A nanobody against the AfsA-related hotdog protein of Streptomyces buecherae

A tyrosine at the tail of a helix stands out on this target, an AfsA-related hotdog domain-containing protein: it offers a broad aromatic face beside a glycine-led loop. The binder is a nanobody, numbered straight along its chain. No laboratory measurements enter here; structures and binding outcomes alike are computed.

Target sequence: MVVSEPAEAAPYGRFVTQLLASTYHRVFAAEGGDHLSGMLLLEAMRQTALLAAGRTYGLTPSRATMATSRVLFRARAEPGLPLTCTAVPGPLGRDAPQRPSVPVTVTLTQYGRRVAEATSTVLQDF
Starting binder sequence: DVQLQASGGGSVQAGGSLRLSCVASQNIVGINIVGWYRQVPGSQRERVALIIRDSTFYAGSVEGRFTISRDNAKNSIYLQMNNLKPEDSAVYYCRAGRYYDYWGQGTQVTVSS

This is the structural model for those sequences.
Amino acid sequence: MVVSEPAEAAPYGRFVTQLLASTYHRVFAAEGGDHLSGMLLLEAMRQTALLAAGRTYGLTPSRATMATSRVLFRARAEPGLPLTCTAVPGPLGRDAPQRPSVPVTVTLTQYGRRVAEATSTVLQDF
Amino acid sequence: DVQLQASGGGSVQAGGSLRLSCVASQNIVGINIVGWYRQVPGSQRERVALIIRDSTFYAGSVEGRFTISRDNAKNSIYLQMNNLKPEDSAVYYCRAGRYYDYWGQGTQVTVSS
């Protein structure tokens, strides 16, 4: 787990996590900075999306898959500064008539500046 | 923790009906996902029906024949099974989801031709 427990924020259905400082510093120090910008940020956003869908609809992380339609990196993450991940799950829908789906919008910020954003769908496979 | 007790299984001829019941030990109003699964020995447990909030989802093999419902006042989850077929024979398990924490013990359904 690379993110904190989610905090729900207004308006309802908005979920906020923080990249854990110990994980951020450990991964950054071990990988020379370059790996921090890509893989860790993607994982933080993935985990936050799954947590948001789980908290909103009770979807089961071990029986869910994540379809990511687009990820945009807008800025370099500054080393050593807090990273905030915000996920907004949309309405429960259907990927197929009998397969639940939840669209999730995810934004990663540092001190208000957008670092990355993603649109993804959480699918409950059962 | 929530304990679930499933009942209503039994033996029935093909074409018949059964109603499964699952009673929870606690109020299930705040539980957003409930469901029924089934398992044949040697196979993985498979989804039969789910309620997520107010939406229902069925396995293709049971759609139109099975109906899942919940009664929050009675802390109960039901599965009405109509037009039963031999391939419906399995142990049926109920679920009340907080990330898979609550399963019933199962009730055997046997459908003979």
């Amino acid at each position: 787990m690379v993110v904190s427990e989610p905090a729900e924020a207004a308006p309802y259905g908005r979920f906020v996590t923080q990249l854990l400082a110990s994980t951020y510093h450990r991964v950054f120090a071990a990988e020379g900075g370059d790996h921090l910008s890509g893989m860790l940020l993607l994982e933080a956003m993935r985990q936050t999306a799954l947590l948001a869908a789980g908290r909103t609809y009770g979807l089961t992380p071990s029986r869910a898959t994540m379809a990511t339609s687009r990820v945009l990196f807008r800025a370099r993450a500054e080393p050593g500064l807090p990273l905030t991940c915000t996920a907004v799950p949309g309405p429960l829908g259907r990927d197929a008539p009998q397969r639940p789906s939840v669209p999730v919008t995810v934004t990663l910020t540092q001190y208000g500046r957008r670092v990355a954003e993603a649109t993804s769908t959480v699918l409950q496979d059962f | 923790d929530v304990q679930l007790q499933a009942s209503g299984g039994g033996s029935v001829q093909a074409g018949g009906s059964l109603r499964l019941s699952c009673v929870a030990s606690q109020n299930i109003v705040g539980i957003n996902i409930v469901g029924w699964y089934r398992q044949v020995p040697g196979s993985q447990r498979e989804r039969v029906a789910l309620i997520i909030r107010d939406s229902t989802f069925y396995a293709g093999s049971v759609e139109g024949r099975f109906t899942i419902s919940r009664d929050n006042a009675k802390n109960s989850i039901y599965l009405q099974m109509n037009n039963l077929k031999p391939e419906d024979s399995a142990v049926y398990y109920c679920r009340a989801g907080r990330y898979y924490d609550y399963w019933g013990q199962g009730t055997q359904v046997t459908v003979s031709s």

That tyrosine is the target's Y57. In the starting model, the binder's N32, I52 and R53 pack on it, and N32 also hydrogen-bonds to the backbone of T56. I33 rests on G58, and R95 hydrogen-bonds to T60. Further along, F57 of the binder covers L92, R94, Q98, R99 and P100. Below, "the template" means the best design so far, beginning with this one.

1. Problem: A design carries N32->P and R53->L. In the template, N32 bonds to the backbone of T56 and packs on Y57, which R53 also touches. When comparing with the template, could you kindly tell me if this version has improved predicted binding to the target?
Solution: No, predicted binding has declined, and the template stays. The model is too uncertain to show new contacts. Both changes remove polar groups beside Y57, which may contribute, but their effects cannot be separated.

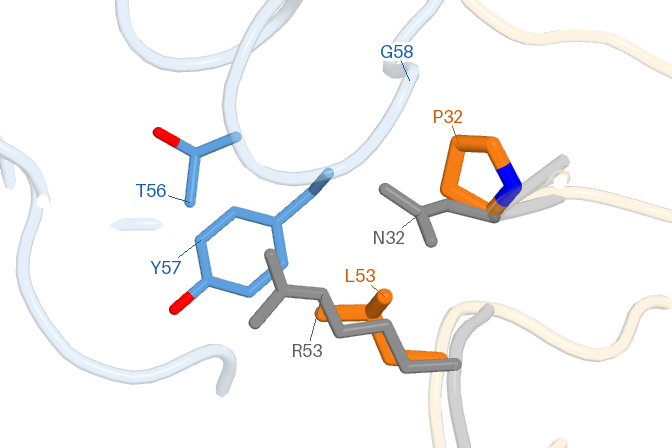
N32->P and R53->L near target residues T56, Y57 and G58, laid onto the earlier pose, with old side chains gray, new ones orange and the target blue. Only one of the repeated predictions is pictured each time, with dashes for its possible hydrogen bonds; the text goes by what most predictions agree on, which may be fewer bonds.

2. Problem: Now N32->H and R95->F are present together. N32 touches T56 and Y57, while R95 hydrogen-bonds to T60. Would this binder become a poorer predicted binder of the target?
Solution: Yes, a poorer one, so the template is kept. No reliable contacts can be read for either new residue. Phenylalanine cannot replace arginine's charge or its hydrogen bond, a likely cost, though histidine may share the blame.

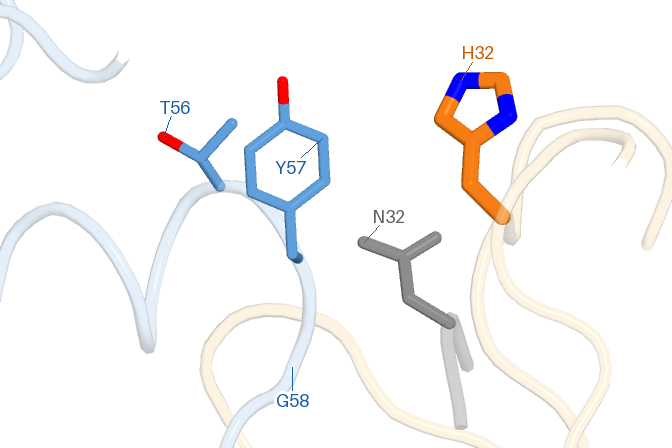
N32->H near target residues T56, Y57 and G58.

3. Problem: Three changes come together: L50->N, R53->F and R95->W. L50 has no steady contact, R53 packs on Y57, and R95 bonds to T60. How is the predicted favourability of binding affected?
Solution: It goes down, and the template is unchanged. The placement of the new side chains is unclear. Losing two positive charges, at 53 and 95, may matter, but the trio cannot be untangled.

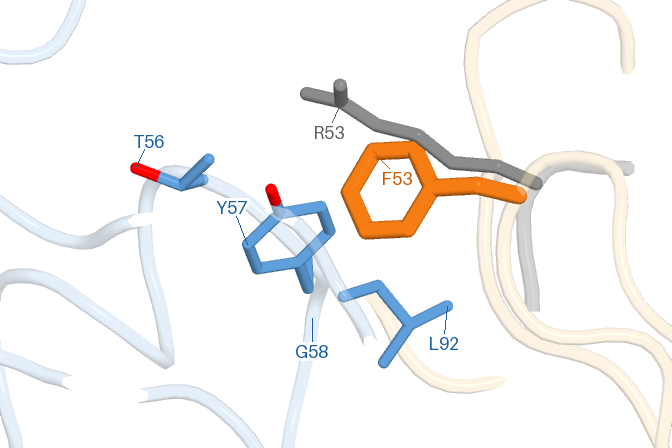
R53->F near target residues T56, Y57, G58 and L92, laid onto the earlier pose.

4. Problem: I52->N and R95->T are combined. I52 packs on Y57, L92 and P100; R95 bonds to T60. How would these changes alter the predicted interaction with the target?
Solution: They would weaken it, and the template remains. The new contacts are not resolved. Asparagine is a polar replacement in a largely greasy setting, which probably hurts, but the loss of arginine is an equally open explanation.

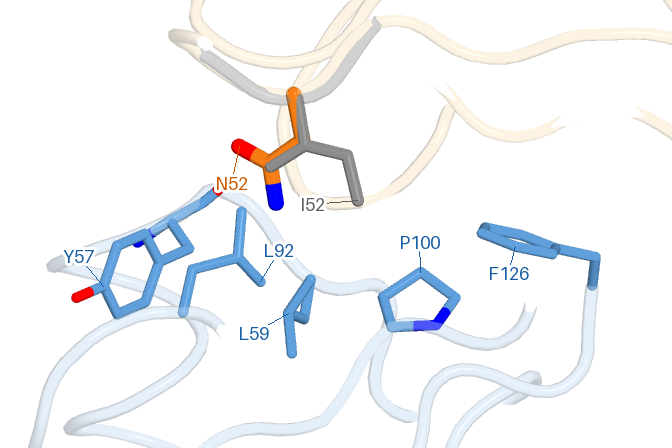
I52->N near target residues Y57, L59, L92, P100 and F126, laid onto the earlier pose.

5. Problem: This design has L50->W, Y58->N and R95->D. L50 makes no steady contact, Y58 bonds to Q98 through its own backbone, and R95 bonds to T60. Describe how it is predicted to bind compared with the template.
Solution: It is expected to bind more weakly, so the template holds. Its contacts cannot be trusted in detail. Aspartate reverses the charge at 95, a plausible part of the loss, but any of the three could contribute.

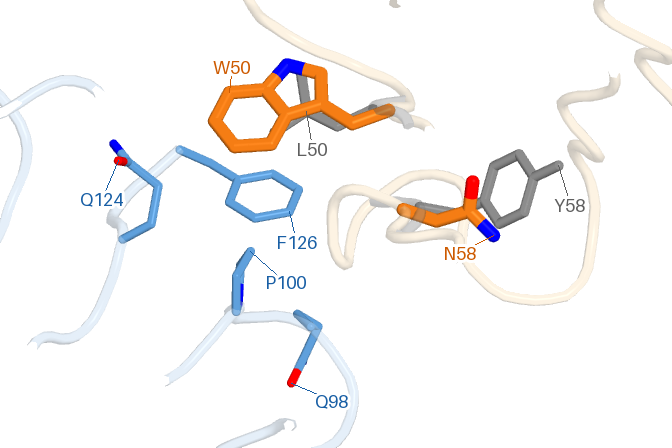
L50->W and Y58->N near target residues Q98, P100, Q124 and F126.

6. Problem: A single change, I33->S, replaces a greasy side chain that packs on G58. Does this version have improved predicted binding compared with the template?
Solution: Yes, predicted binding has improved, and this design becomes the template. S33 still packs on G58, so the listed contacts do not explain the gain. A smaller, more polar side chain may simply suit this spot better.

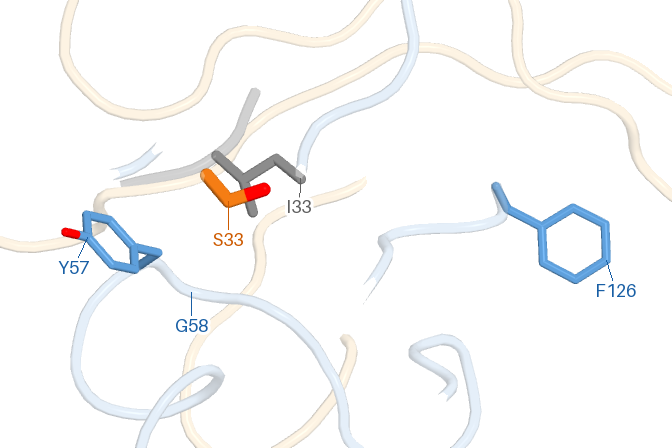
I33->S near target residues Y57, G58 and F126.

7. Problem: N32->P returns, this time with D54->K. N32 bonds to the backbone of T56 and packs on Y57; D54 has no steady contact. Would the binder become a poorer predicted binder?
Solution: No, a better one, and it becomes the new template. P32 keeps the packing on Y57 but gives up the bond to T56. K54 still touches nothing steadily, while the binder's Y37 gains a hydrogen bond to T60. That bond may help, but credit cannot be divided between the two changes.

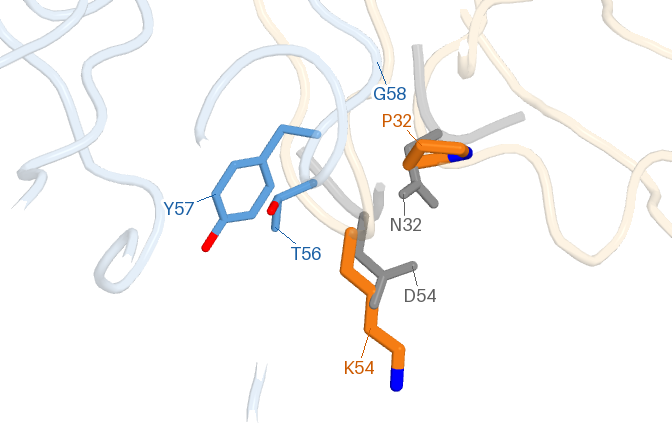
N32->P and D54->K near target residues T56, Y57 and G58.

8. Problem: P32->W, R95->N and D101->S arrive together. P32 packs on Y57. R95 now bonds to T60 and to the backbone of G58 and L59, and D101 lightly meets T60 and P61. How is the predicted favourability of binding affected?
Solution: It goes down sharply, and the template is retained. W32 and N95 have no steady contact, S101 only grazes T60, and Y37 loses its bond to T60. Y99 gains packing on L51, evidently not enough. The shorter, uncharged N95 is a likely contributor, not a proven sole cause.

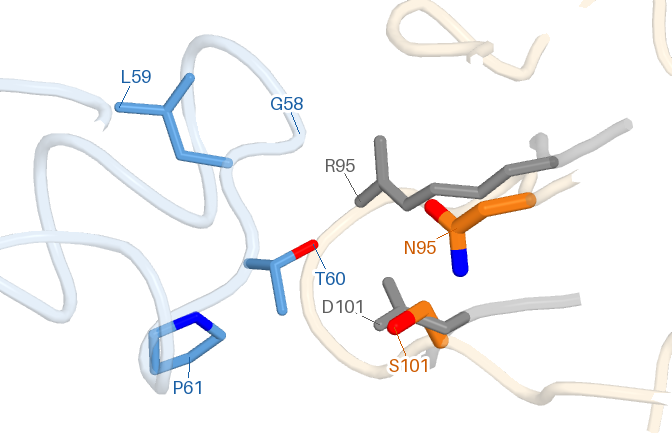
R95->N and D101->S near target residues G58, L59, T60 and P61.

9. Problem: P32->N and S33->I restore the starting residues at both positions. P32 packs on Y57; S33 packs on G58 and bonds to its backbone. How would this alter the predicted interaction?
Solution: It would weaken it greatly, so the template stands. The new contacts are too uncertain to describe. Isoleucine cannot make serine's side-chain hydrogen bond, one possible reason, though the pair is not separated here.

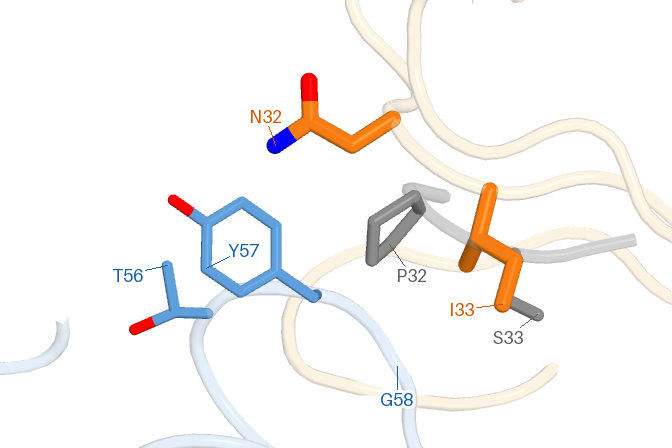
P32->N and S33->I near target residues T56, Y57 and G58.

10. Problem: F57->M and Y99->A are combined. F57 covers L92, R94, Q98, R99 and P100, while Y99 bonds to E8 and packs on R55. Describe the predicted binding compared with the template.
Solution: It is weaker, and the template is kept. M57 holds L92, R94 and P100 but drops Q98 and R99; A99 makes only slight contact. Bonds from S33 to G58 and from Y37 to T60 also vanish, despite a new one from D101 to T60. Losing two aromatic rings probably costs contact, without showing which matters more.

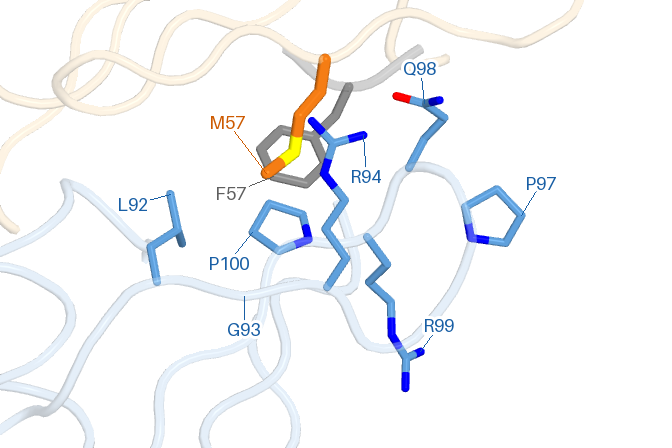
F57->M near target residues L92, G93, R94, P97, Q98, R99 and P100.

11. Problem: G97->S is the only change. G97 lightly touches G58. Has predicted binding improved over the template?
Solution: No, it is on a par, and the template does not change. S97 packs more fully on G58, yet this added contact brings no clear predicted benefit by itself.

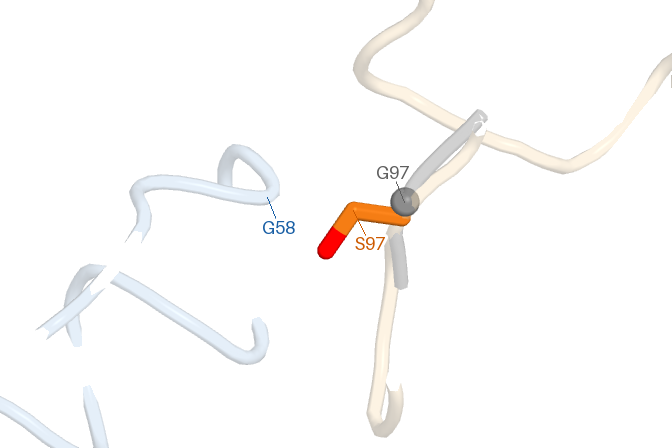
G97->S near target residue G58.

12. Problem: P32->T and F57->K are introduced. P32 packs on Y57, and F57 covers the patch from L92 to P100. Would this make a poorer predicted binder?
Solution: Yes, a much poorer one, and the template remains. No dependable contacts emerge. Lysine brings positive charge towards R94 and R99, which are positive too, so repulsion is a fair inference, with threonine's share unknown.

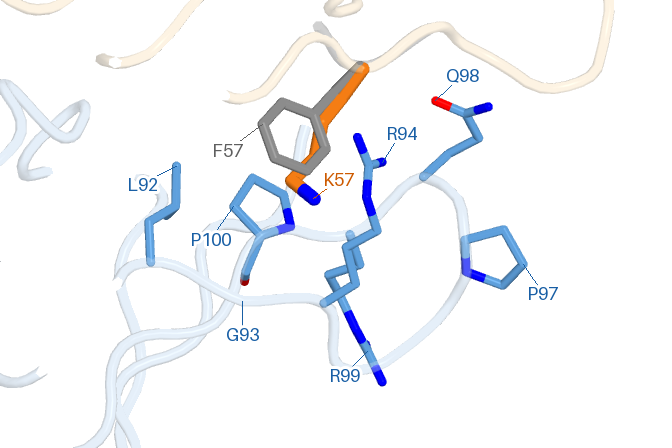
F57->K near target residues L92, G93, R94, P97, Q98, R99 and P100, laid onto the earlier pose.

13. Problem: R98->Y and Y99->M occur together. R98 lightly touches G54, R55 and G58; Y99 bonds to E8 and packs on R55. How is the predicted favourability of binding affected?
Solution: It is essentially unaffected, and the template stays. Y98 keeps the same light contacts, while M99 only brushes R55. The bond to E8 therefore seems dispensable in this pairing, unless Y98 compensates.

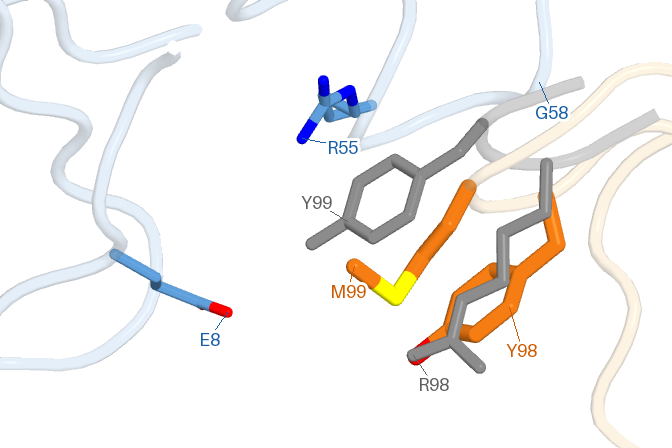
R98->Y and Y99->M near target residues E8, R55 and G58.

14. Problem: S33->Y stands alone. S33 packs on G58 and bonds to its backbone. How would this change alter the predicted interaction?
Solution: It would weaken it greatly, leaving the template in place. Y33 reaches G58, L59 and Q124, but the S33 bond goes, as do those from Y37 to T60 and R45 to R63. The larger side chain likely disturbs more than its extra packing repays.

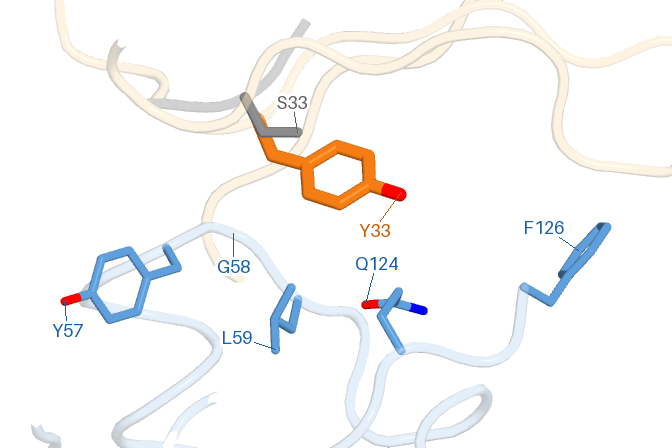
S33->Y near target residues Y57, G58, L59, Q124 and F126.

15. Problem: V29->S, R95->K and G97->S are combined. V29 has no steady contact, R95 bonds to G58, L59 and T60, and G97 lightly touches G58. Describe the predicted binding compared with the template.
Solution: It is tighter, and this design becomes the template. K95 only grazes T60, and S33 and Y37 lose their bonds, but S97 packs on G58, P32 on T56, R98 on R55 and Y99 on L50. Lysine preserves the positive charge, which may soften the loss of arginine. G97->S alone was level, so the gain seems to need the other changes or the combination.

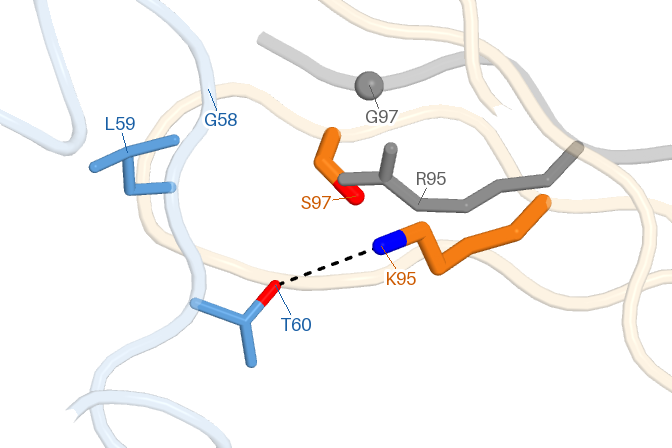
R95->K and G97->S near target residues G58, L59 and T60.

16. Problem: P32->N, S33->R and S97->G come together. P32 packs on T56 and Y57, while S33 and S97 both pack on G58. Has predicted binding improved over the template?
Solution: No, it has declined severely, and the template is unchanged. The new contacts cannot be read with confidence. At 33, a long charged side chain replaces a small one, a likely burden, though the other two changes may add to it.

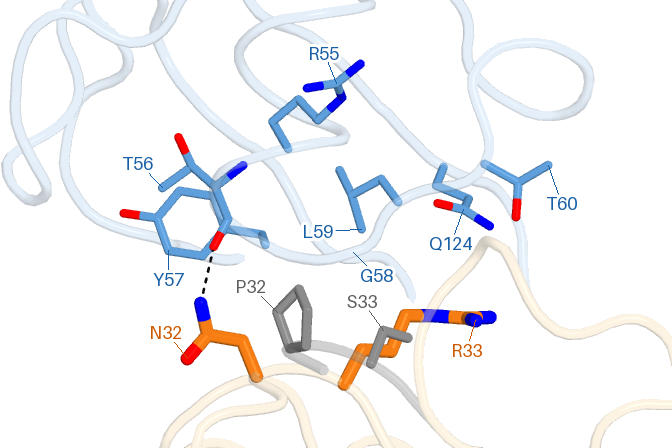
P32->N and S33->R near target residues R55, T56, Y57, G58, L59, T60 and Q124.

The best design overall is therefore the one from question 15, predicted to be far better than the start, with moderate confidence in its modelled interface. It carries V29->S, N32->P, I33->S, D54->K, R95->K and G97->S.

Final binder sequence: DVQLQASGGGSVQAGGSLRLSCVASQNISGIPSVGWYRQVPGSQRERVALIIRKSTFYAGSVEGRFTISRDNAKNSIYLQMNNLKPEDSAVYYCKASRYYDYWGQGTQVTVSS

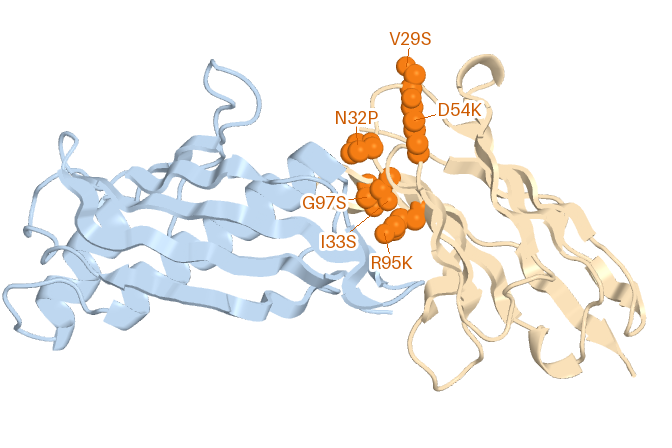
The whole final complex, with the target pale blue, the binder pale orange and the side chains that differ from the start shown as orange spheres.

What does this target want from a binder? The clearest prediction concerns position 33, against G58: small, polar serine is favored. Isoleucine and tyrosine each fare worse in a direct comparison, and arginine does so in company. At 32, proline packs on T56 and Y57 in the best design, but it failed beside R53->L and was never tested alone.

The predictions also favor a broad aromatic at 57, over L92, R94, Q98, R99 and P100, and greasy isoleucine at 52, against Y57, L92 and P100. Keeping R53 on Y57 looks prudent. At 95, a positive side chain is favored: neutral or acidic replacements all appear in weaker designs. These lessons come from combined changes, so they remain tentative.

Position 99 tolerates methionine when 98 is tyrosine, and serine at 97 is neutral alone. R47, E63 and Y100 contact Q98, F126 and E5 in the final model but were never varied. The predictions advise against bulk at 33, positive charge at 57 and loss of positive charge at 95.